Scientist: The target is a RelE/ParE-family toxin from Weissella confusa, and the binder is a nanobody. What makes this site hard?

Colleague: It mixes chemistries in a small space. The target's Glu6, Asp83 and Asp90 are acidic, Asn8 and Asn11 are polar, and Cys86, Phe87 and Val88 offer greasy surface. Most of these lie on strands and the loops beside them. A binder has to answer charge with charge, satisfy the polar groups and still pack closely.

Scientist: Here are the two chains, each numbered sequentially from its first residue, so the nanobody numbers follow no antibody scheme.

Target: MPGEYEVNITNAFQNDLDEIHEYLSSNFSEEVTQRVMARLIADIERLETSPRLGIPLRNFHPELNTNAMRIVSEKHIIIYEIDEHCFVIDLLRLIRGERNYIQELFSK

Starting nanobody: QVQLQESGGGLVQAGGSLRLSCAASGNIFRRRPMGWYRQAPGKEREFVAAIRSDGRPSYADSVKGRFTISRDNAKNTVYLQMNSLKPEDTAVYYCASRPDEYWGQGTQVTVSS

Modelled complex:
């Protein structure tokens, strides 16, 4: 199907993205940084046509009352929700994959 | 920091019309889907209408054909035109940035029979 969904970058996700960019820029070359950022954006854009690409968070944490989904991109975890009312994908959080993301999701 | 300010509520007779406005500040309104929700006394907040950044609207079944959502990106404003109002439309109406990150203070709509 053509991309029916609109991706919405929330303020929390934008802040996470900025933090990841700063981390990459401080620890790797500009070429590595731009390559990783480009891959993240491409995987986000894929959600416009394949909104159920990710796995429901409840599959990993059935005690959580959430409709959030996750995908992995370039060693990062993208947390998002599908809004079927509006055909919108809400990007919620972007987390480094080696960390306990459940803590980060619920710490604020 | 995003602030949302609803206006346009009031008292109206059944069958009448109201137009709600929601002015947004601080955020890039043009890149965000926006929505209207309502909450009647003693009830849960419910979805009314939403509009994508590209202007594509969506509606709850209970308001389809009676309500029209629109946006003016130049004014950072979302509108809800409410026609053929019924007493069950009585509620506080909230504008929200999606997903429920920012809410306005609400505007009261009261429809008398």
């Amino acid at each position: 199907m053509p991309g029916e969904y609109e991706v919405n970058i929330t303020n929390a996700f934008q802040n996470d993205l900025d933090e990841i960019h700063e981390y990459l820029s401080s620890n790797f070359s500009e070429e590595v940084t731009q390559r990783v950022m480009a891959r993240l954006i491409a995987d986000i854009e894929r959600l416009e046509t394949s909104p159920r690409l990710g796995i429901p968070l409840r599959n990993f944490h059935p005690e959580l009352n959430t409709n959030a989904m996750r995908i992995v991109s370039e060693k990062h975890i993208i947390i998002y929700e599908i809004d079927e009312h509006c055909f919108v994908i809400d990007l919620l959080r972007l987390i480094r994959g080696e960390r306990n993301y459940i803590q980060e999701l619920f710490s604020k | 920091q995003v602030q949302l300010q609803e206006s346009g509520g009031g008292l109206v007779q059944a069958g009448g019309s109201l137009r709600l406005s929601c002015a947004a500040s601080g955020n890039i309104f043009r890149r965000r889907p926006m929505g209207w929700y309502r909450q009647a006394p003693g009830k849960e907040r419910e979805f009314v209408a939403a509009i994508r950044s590209d202007g594509r609207p969506s509606y709850a079944d209970s308001v389809k054909g009676r309500f029209t959502i629109s946006r003016d990106n130049a004014k950072n404003t979302v509108y809800l035109q409410m026609n053929s109002l019924k007493p069950e439309d009585t509620a506080v109406y909230y504008c929200a940035s999606r997903p429920d990150e920012y809410w306005g203070q609400g505007t009261q709509v009261t429809v008398s029979s």

Colleague: One caution: nobody has measured binding here, and both the structures and the effects we discuss come from a structure prediction model.

Scientist: Round 1 is A50G/S53K, both in CDR2. In the starting design, Ala50 packs against the target's Cys86, while Ser53 hydrogen-bonds to Glu6 through both its backbone and its side chain. What happens?

Colleague: The pair is predicted to be beneficial, so it becomes the incumbent. Lys53 keeps the backbone hydrogen bond to Glu6, lies against that residue, and adds a side-chain bond to the backbone of Val7. Gly50 has only slight contact with Cys86. A positive charge beside acidic Glu6 probably helps, though the two swaps aren't separated.

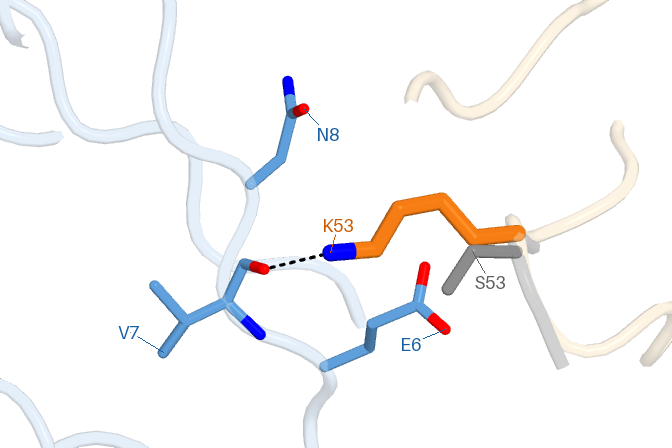
Close-up of S53K near the target's Glu6, Val7 and Asn8, with the old side chain gray, the new one orange and the target's residues blue. Only one of the repeated predictions is pictured each time, with dashes for its possible hydrogen bonds; the discussion ignores those that don't recur across predictions.

Scientist: Round 2 returns to position 50 with G50I. Gly50 makes only that slight contact with Cys86, so there seems little to lose.

Colleague: Yet the swap is predicted to bind far more weakly, and the incumbent stays. The model no longer settles on a reliable placement for the nanobody. Since both Ala and Gly are accepted here, the bulk of Ile is the likely problem.

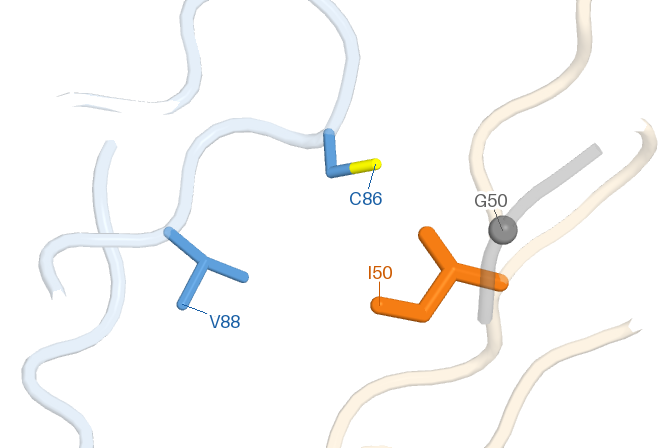
Close-up of G50I with the target's Cys86 and Val88.

Scientist: Round 3 is S58I, at the far end of CDR2. Ser58 hydrogen-bonds to the backbone of the target's His85 and packs against Cys86. Could a greasier side chain do more with Cys86?

Colleague: It ranks far lower, and the incumbent is unchanged. Again the binding pose is lost from the prediction. Ile has no polar group with which to replace the serine's hydrogen bond, which may be part of the cost.

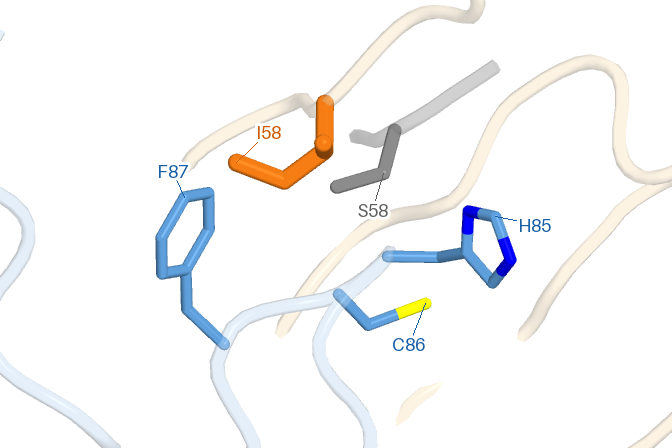
Close-up of S58I with the target's His85, Cys86 and Phe87.

Scientist: Round 4 tries a different side chain there, in R31K/S58Y. Arg31, in CDR1, sits at the edge of the interface with a light touch on Asn8. Ser58 has the contacts just described.

Colleague: This pair is predicted to be neutral, so the incumbent is kept. Lys31 touches Asn8 as lightly as Arg31 did. Tyr58 gives up the hydrogen bond but packs against His85, Cys86 and Phe87, and the binder's Arg52 now also packs on Cys86. Tyr's broad aromatic surface may make up for the lost bond, although the two swaps are tested only together.

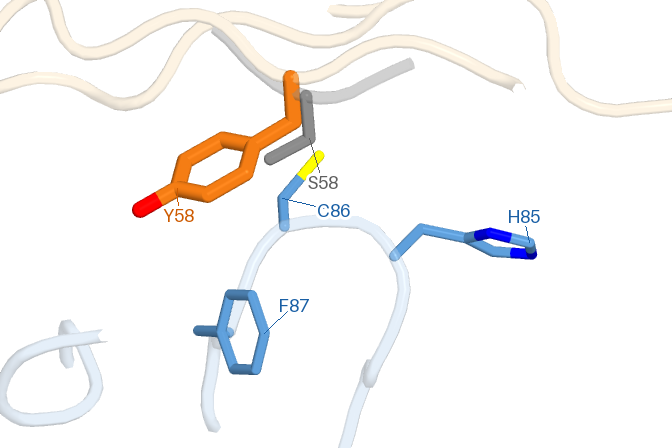
Close-up of S58Y with the target's His85, Cys86 and Phe87.

Scientist: Round 5 moves to CDR3 with R98Y. Arg98 forms salt bridges with the target's Asp83 and Asp90 and packs on Asp83. Can an aromatic ring stand in?

Colleague: It is computed to be strongly unfavorable, and the incumbent holds. No dependable placement survives. Tyr carries no positive charge to offer those two acids, which is the simplest explanation.

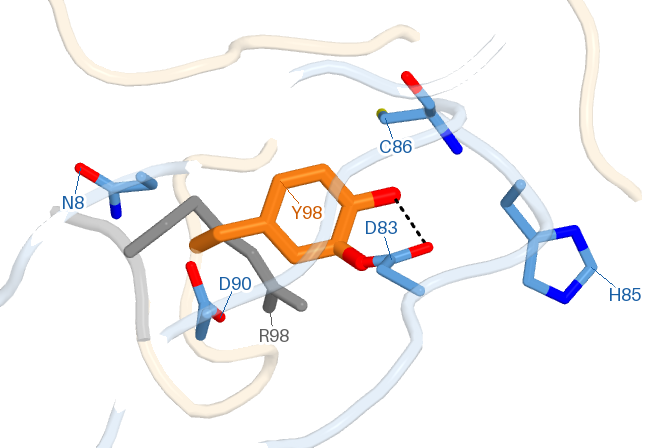
Close-up of R98Y with the target's Asn8, Asp83, His85, Cys86 and Asp90.

Scientist: Round 6 makes three swaps, R30S/R32Y/R56I. In CDR1, Arg30 has no steady contact with the target and Arg32 hydrogen-bonds to Asn11. In CDR2, Arg56 packs on Phe87.

Colleague: Taken together, they leave the predicted ranking about level, and the incumbent remains. Ser30 is as idle as Arg30, and Tyr32 keeps the bond to Asn11. Ile56 loses steady contact with the target, perhaps because it is shorter than Arg. Any small gains and losses could be cancelling out.

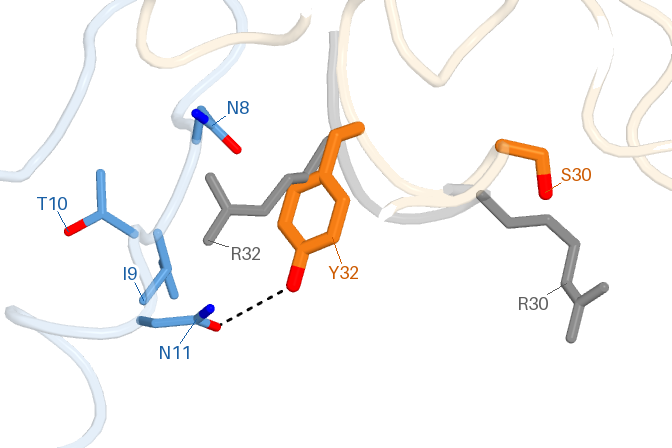
Close-up of R30S/R32Y with the target's Asn8, Ile9, Thr10 and Asn11.

Scientist: Round 7 is R52Y, in the middle of CDR2. Arg52 is busy: it hydrogen-bonds to the backbones of Glu4 and Phe87, packs on Glu6 and Val88, and forms a salt bridge with Glu6.

Colleague: The modelled interaction gets much weaker, so the swap is not carried forward. The confident pose disappears. Tyr can pack, but it lacks the positive charge that Arg presents to Glu6.

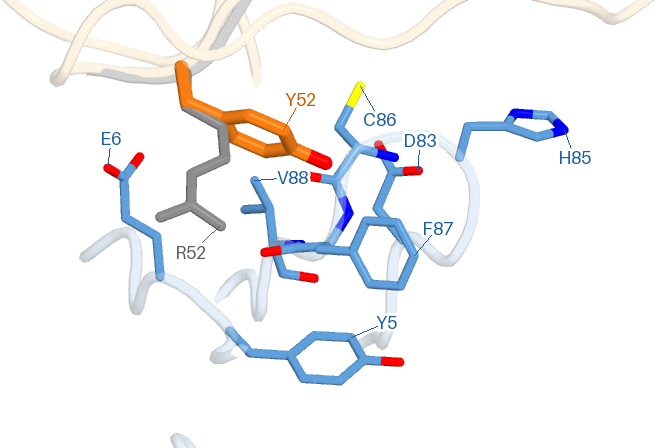
Close-up of R52Y, laid onto the earlier design's pose, with the target's Tyr5, Glu6, Asp83, His85, Cys86, Phe87 and Val88.

Scientist: Round 8 is D54F/R98S. In CDR2, Asp54 makes a backbone hydrogen bond to Glu6, although its own negative charge lies close to that acid. Arg98 has its salt bridges to Asp83 and Asp90.

Colleague: The double swap is predicted to be highly deleterious, and the incumbent stands. Neither new residue has a trustworthy position. Losing the charge at 98 is a plausible cause, in line with R98Y, but this round can't say how much D54F contributes.

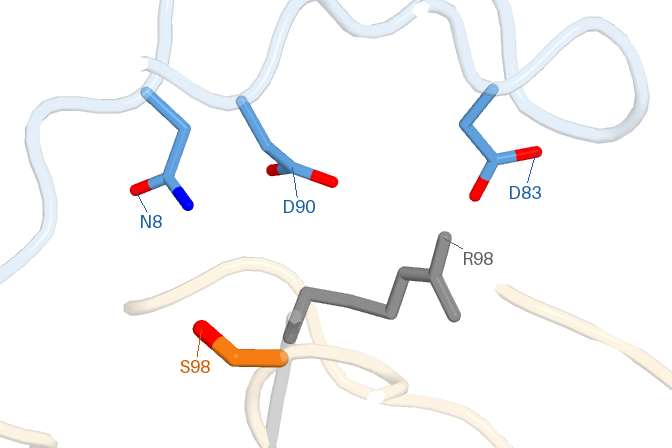
Close-up of R98S, laid onto the earlier design's pose, with the target's Asn8, Asp83 and Asp90.

Scientist: Round 9 is P33Y, in CDR1. Pro33 packs against Asn8 and Val88. Would a larger aromatic cover more of that patch?

Colleague: The prediction puts it far below the incumbent, which is retained. The model finds no settled pose. Tyr is much bulkier than Pro, so crowding is a reasonable guess.

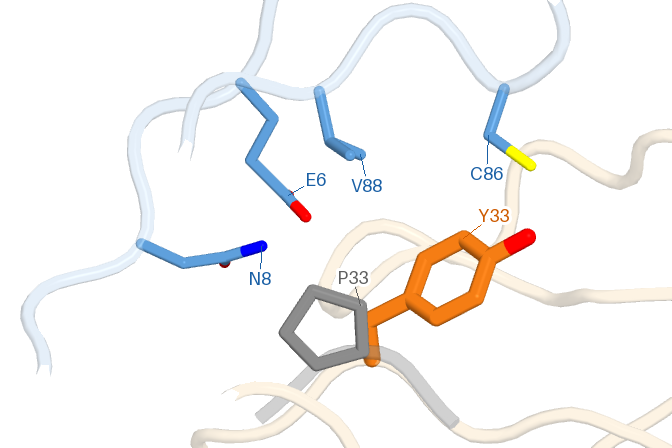
Close-up of P33Y with the target's Glu6, Asn8, Cys86 and Val88.

Scientist: Round 10 goes back to Arg52 with R52F. The contacts at stake are the same: the backbones of Glu4 and Phe87, the packing on Val88, and the charge pairing with Glu6.

Colleague: R52F is predicted to bind much more weakly, and the incumbent is untouched. As with Tyr, the pose is lost. Phe is greasy enough for Val88, but it can form neither a salt bridge nor a side-chain hydrogen bond.

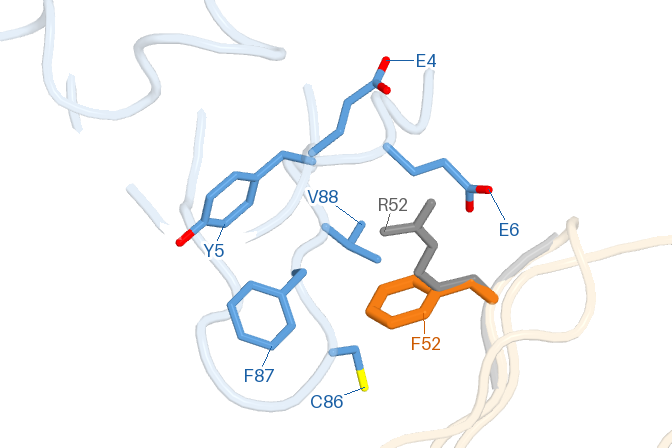
Close-up of R52F, laid onto the earlier design's pose, with the target's Glu4, Tyr5, Glu6, Cys86, Phe87 and Val88.

Scientist: Round 11 combines P33L/S58L/R98Y. Pro33 packs on Asn8 and Val88, Ser58 bonds to the His85 backbone and touches Cys86, and Arg98 pairs with Asp83 and Asp90.

Colleague: The trio ranks far lower, leaving the incumbent in place. None of the three has a reliable position in the prediction. R98Y does similar damage alone, so it may be enough to explain this result, and P33L and S58L can't be judged individually.

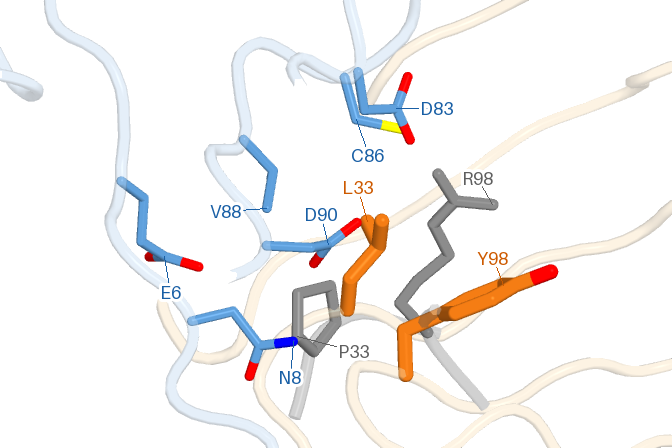
Close-up of P33L/R98Y, laid onto the earlier design's pose, with the target's Glu6, Asn8, Asp83, Cys86, Val88 and Asp90.

Scientist: Round 12 is R98K/Y102N, both in CDR3. Arg98 holds its two salt bridges, and Tyr102 only grazes Asn11.

Colleague: No real change is predicted, so the incumbent is kept. Lys98 isn't shown pairing with the acids. It makes a backbone hydrogen bond to Asn8, while Asn102 has no steady contact. Lys does keep the positive charge near Asp83 and Asp90, which may be why this pair is tolerated.

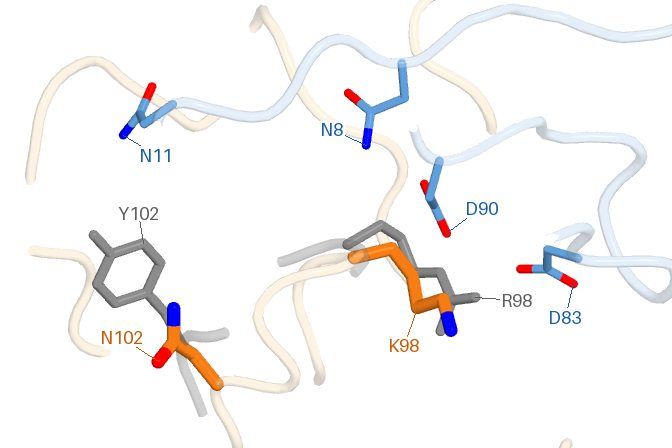
Close-up of R98K/Y102N with the target's Asn8, Asn11, Asp83 and Asp90.

Scientist: Round 13 is D54N. Asp54 has the backbone bond to Glu6 and the awkward like charge beside it. Does neutralizing it help?

Colleague: It is computed to be unfavorable, and the incumbent stays. Asn54 keeps the backbone bond, but Arg52 loses its hydrogen bond to the Phe87 backbone. That is the one visible loss, and the contacts don't show why the swap causes it.

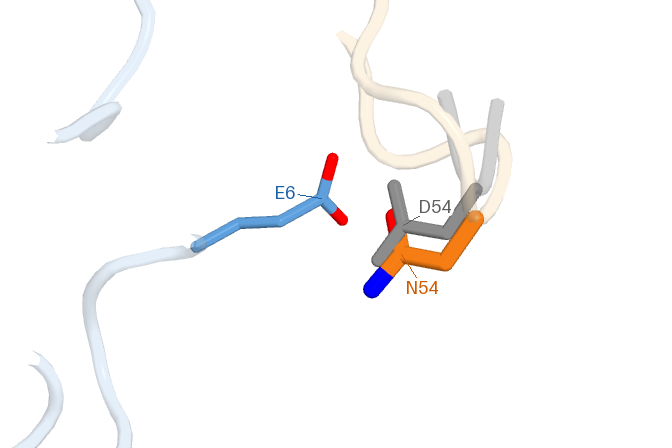
Close-up of D54N with the target's Glu6.

Scientist: Round 14 is G50W/R52K. Gly50 barely reaches Cys86, and Arg52 has its full set of contacts with Glu4, Glu6, Phe87 and Val88.

Colleague: Together they are predicted to be severely deleterious, so the incumbent is unchanged. The pose is lost once more. The size of Trp at position 50 is a likely culprit, given what Ile does there. Whether Lys52 would be acceptable alone remains open.

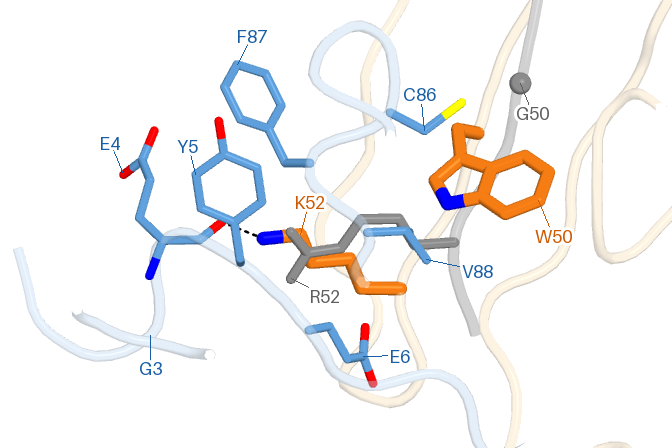
Close-up of G50W/R52K with the target's Gly3, Glu4, Tyr5, Glu6, Cys86, Phe87 and Val88.

Scientist: Round 15 is R56Y, in CDR2, where Arg56 packs on Phe87.

Colleague: This one is predicted to bind more tightly, and it becomes the new incumbent. Tyr56 still packs on Phe87, adds Met1 and Pro2, and hydrogen-bonds to the Met1 backbone. Arg52 also gains packing on Pro2. A large aromatic side chain with a polar end seems to suit this greasy corner.

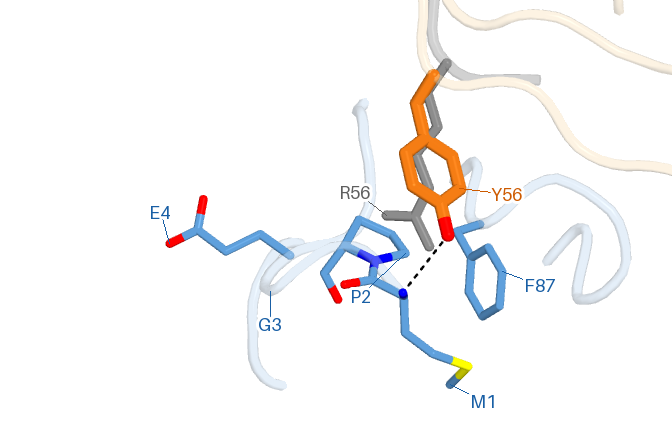
Close-up of R56Y with the target's Met1, Pro2, Gly3, Glu4 and Phe87.

Scientist: Round 16 changes CDR1 with R30S/R32G/P33T. Arg30 has no steady contact, Arg32 hydrogen-bonds to Asn11, and Pro33 packs on Asn8 and Val88.

Colleague: The modelled interaction gets far stronger, and the triple swap is the new incumbent. Gly32 only brushes Asn8, and Thr33 packs on Cys86. Elsewhere, Arg31 bonds to the Ile9 backbone, Lys53 bonds to Asn8, and Pro99 packs on Asn8. There are losses too: Arg52's salt bridge with Glu6, Arg98's backbone bond to Asn8, and Tyr102's bond to Asn11. Smaller side chains may let the loop sit better, but no single swap can take the credit.

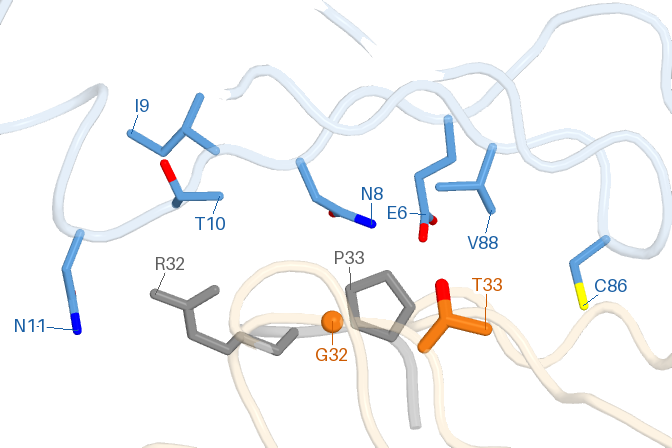
Close-up of R32G/P33T with the target's Glu6, Asn8, Ile9, Thr10, Asn11, Cys86 and Val88.

Scientist: Round 17 is G32N/D54Q. Gly32 brushes Asn8, and Asp54 has its backbone bond and like charge at Glu6.

Colleague: The pair ranks far lower, so the incumbent keeps its place. Asn32 has no steady contact, and Gln54 scarcely meets Glu6. Arg52 regains its salt bridge with Glu6, but Tyr56 loses Phe87 and Pro99 loses Ile9. Those losses fit the direction of the result, though they hardly explain its size, and the two swaps can't be told apart.

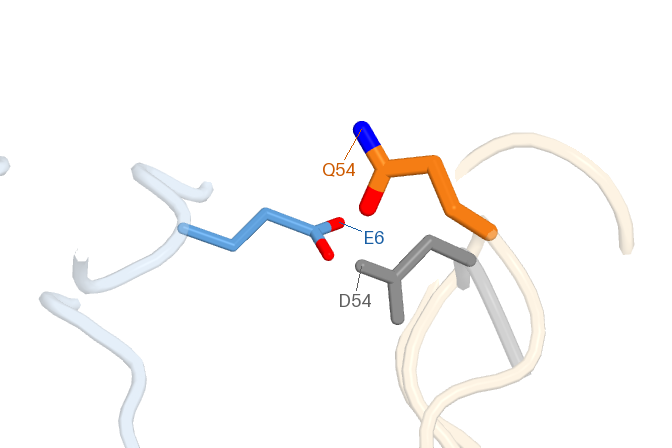
Close-up of D54Q with the target's Glu6.

Scientist: So which design stands at the end?

Colleague: The one from round 16, which carries A50G/S53K, R56Y and R30S/R32G/P33T. It is predicted to bind far more tightly than the starting design.

Final nanobody: QVQLQESGGGLVQAGGSLRLSCAASGNIFSRGTMGWYRQAPGKEREFVAGIRKDGYPSYADSVKGRFTISRDNAKNTVYLQMNSLKPEDTAVYYCASRPDEYWGQGTQVTVSS

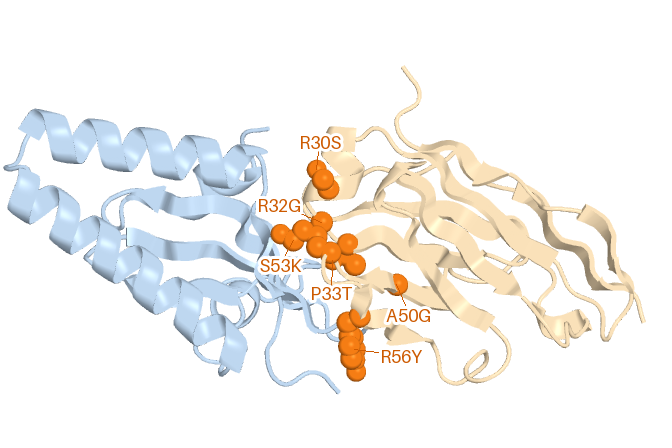
The whole final complex, with the target pale blue, the binder pale orange and the side chains that differ from the start shown as orange spheres.

Scientist: What does this target want from a binder, then?

Colleague: The predictions favor positive charge in two places. At 98, facing Asp83 and Asp90, Arg serves well and Lys is tolerated alongside Y102N, whereas Tyr fails. At 52, Arg reaches the backbones of Glu4 and Phe87 and packs on Glu6 and Val88. Tyr and Phe both fail there, and Lys is unresolved. Lys53 also looks useful beside Glu6, though it arrives together with A50G.

Scientist: And the other positions?

Colleague: Position 56 favors Tyr, which covers Met1, Pro2 and Phe87. Position 50 should stay small, as Gly or Ala. At 58, Ser works, Tyr appears tolerable, and Ile is strongly disfavored. Asp54 is best left alone: even the mild change to Asn is predicted to hurt, despite the nearby Glu6. In CDR1, Tyr at 33 is to be avoided, while Gly32 and Thr33 do well as part of a triple swap whose shares are unknown.

Scientist: So charge for the acids, an aromatic for the greasy corner, and little bulk at the tight spots.

Colleague: Yes, as far as the predictions go. Whether any of these nanobodies binds the real toxin is still unknown.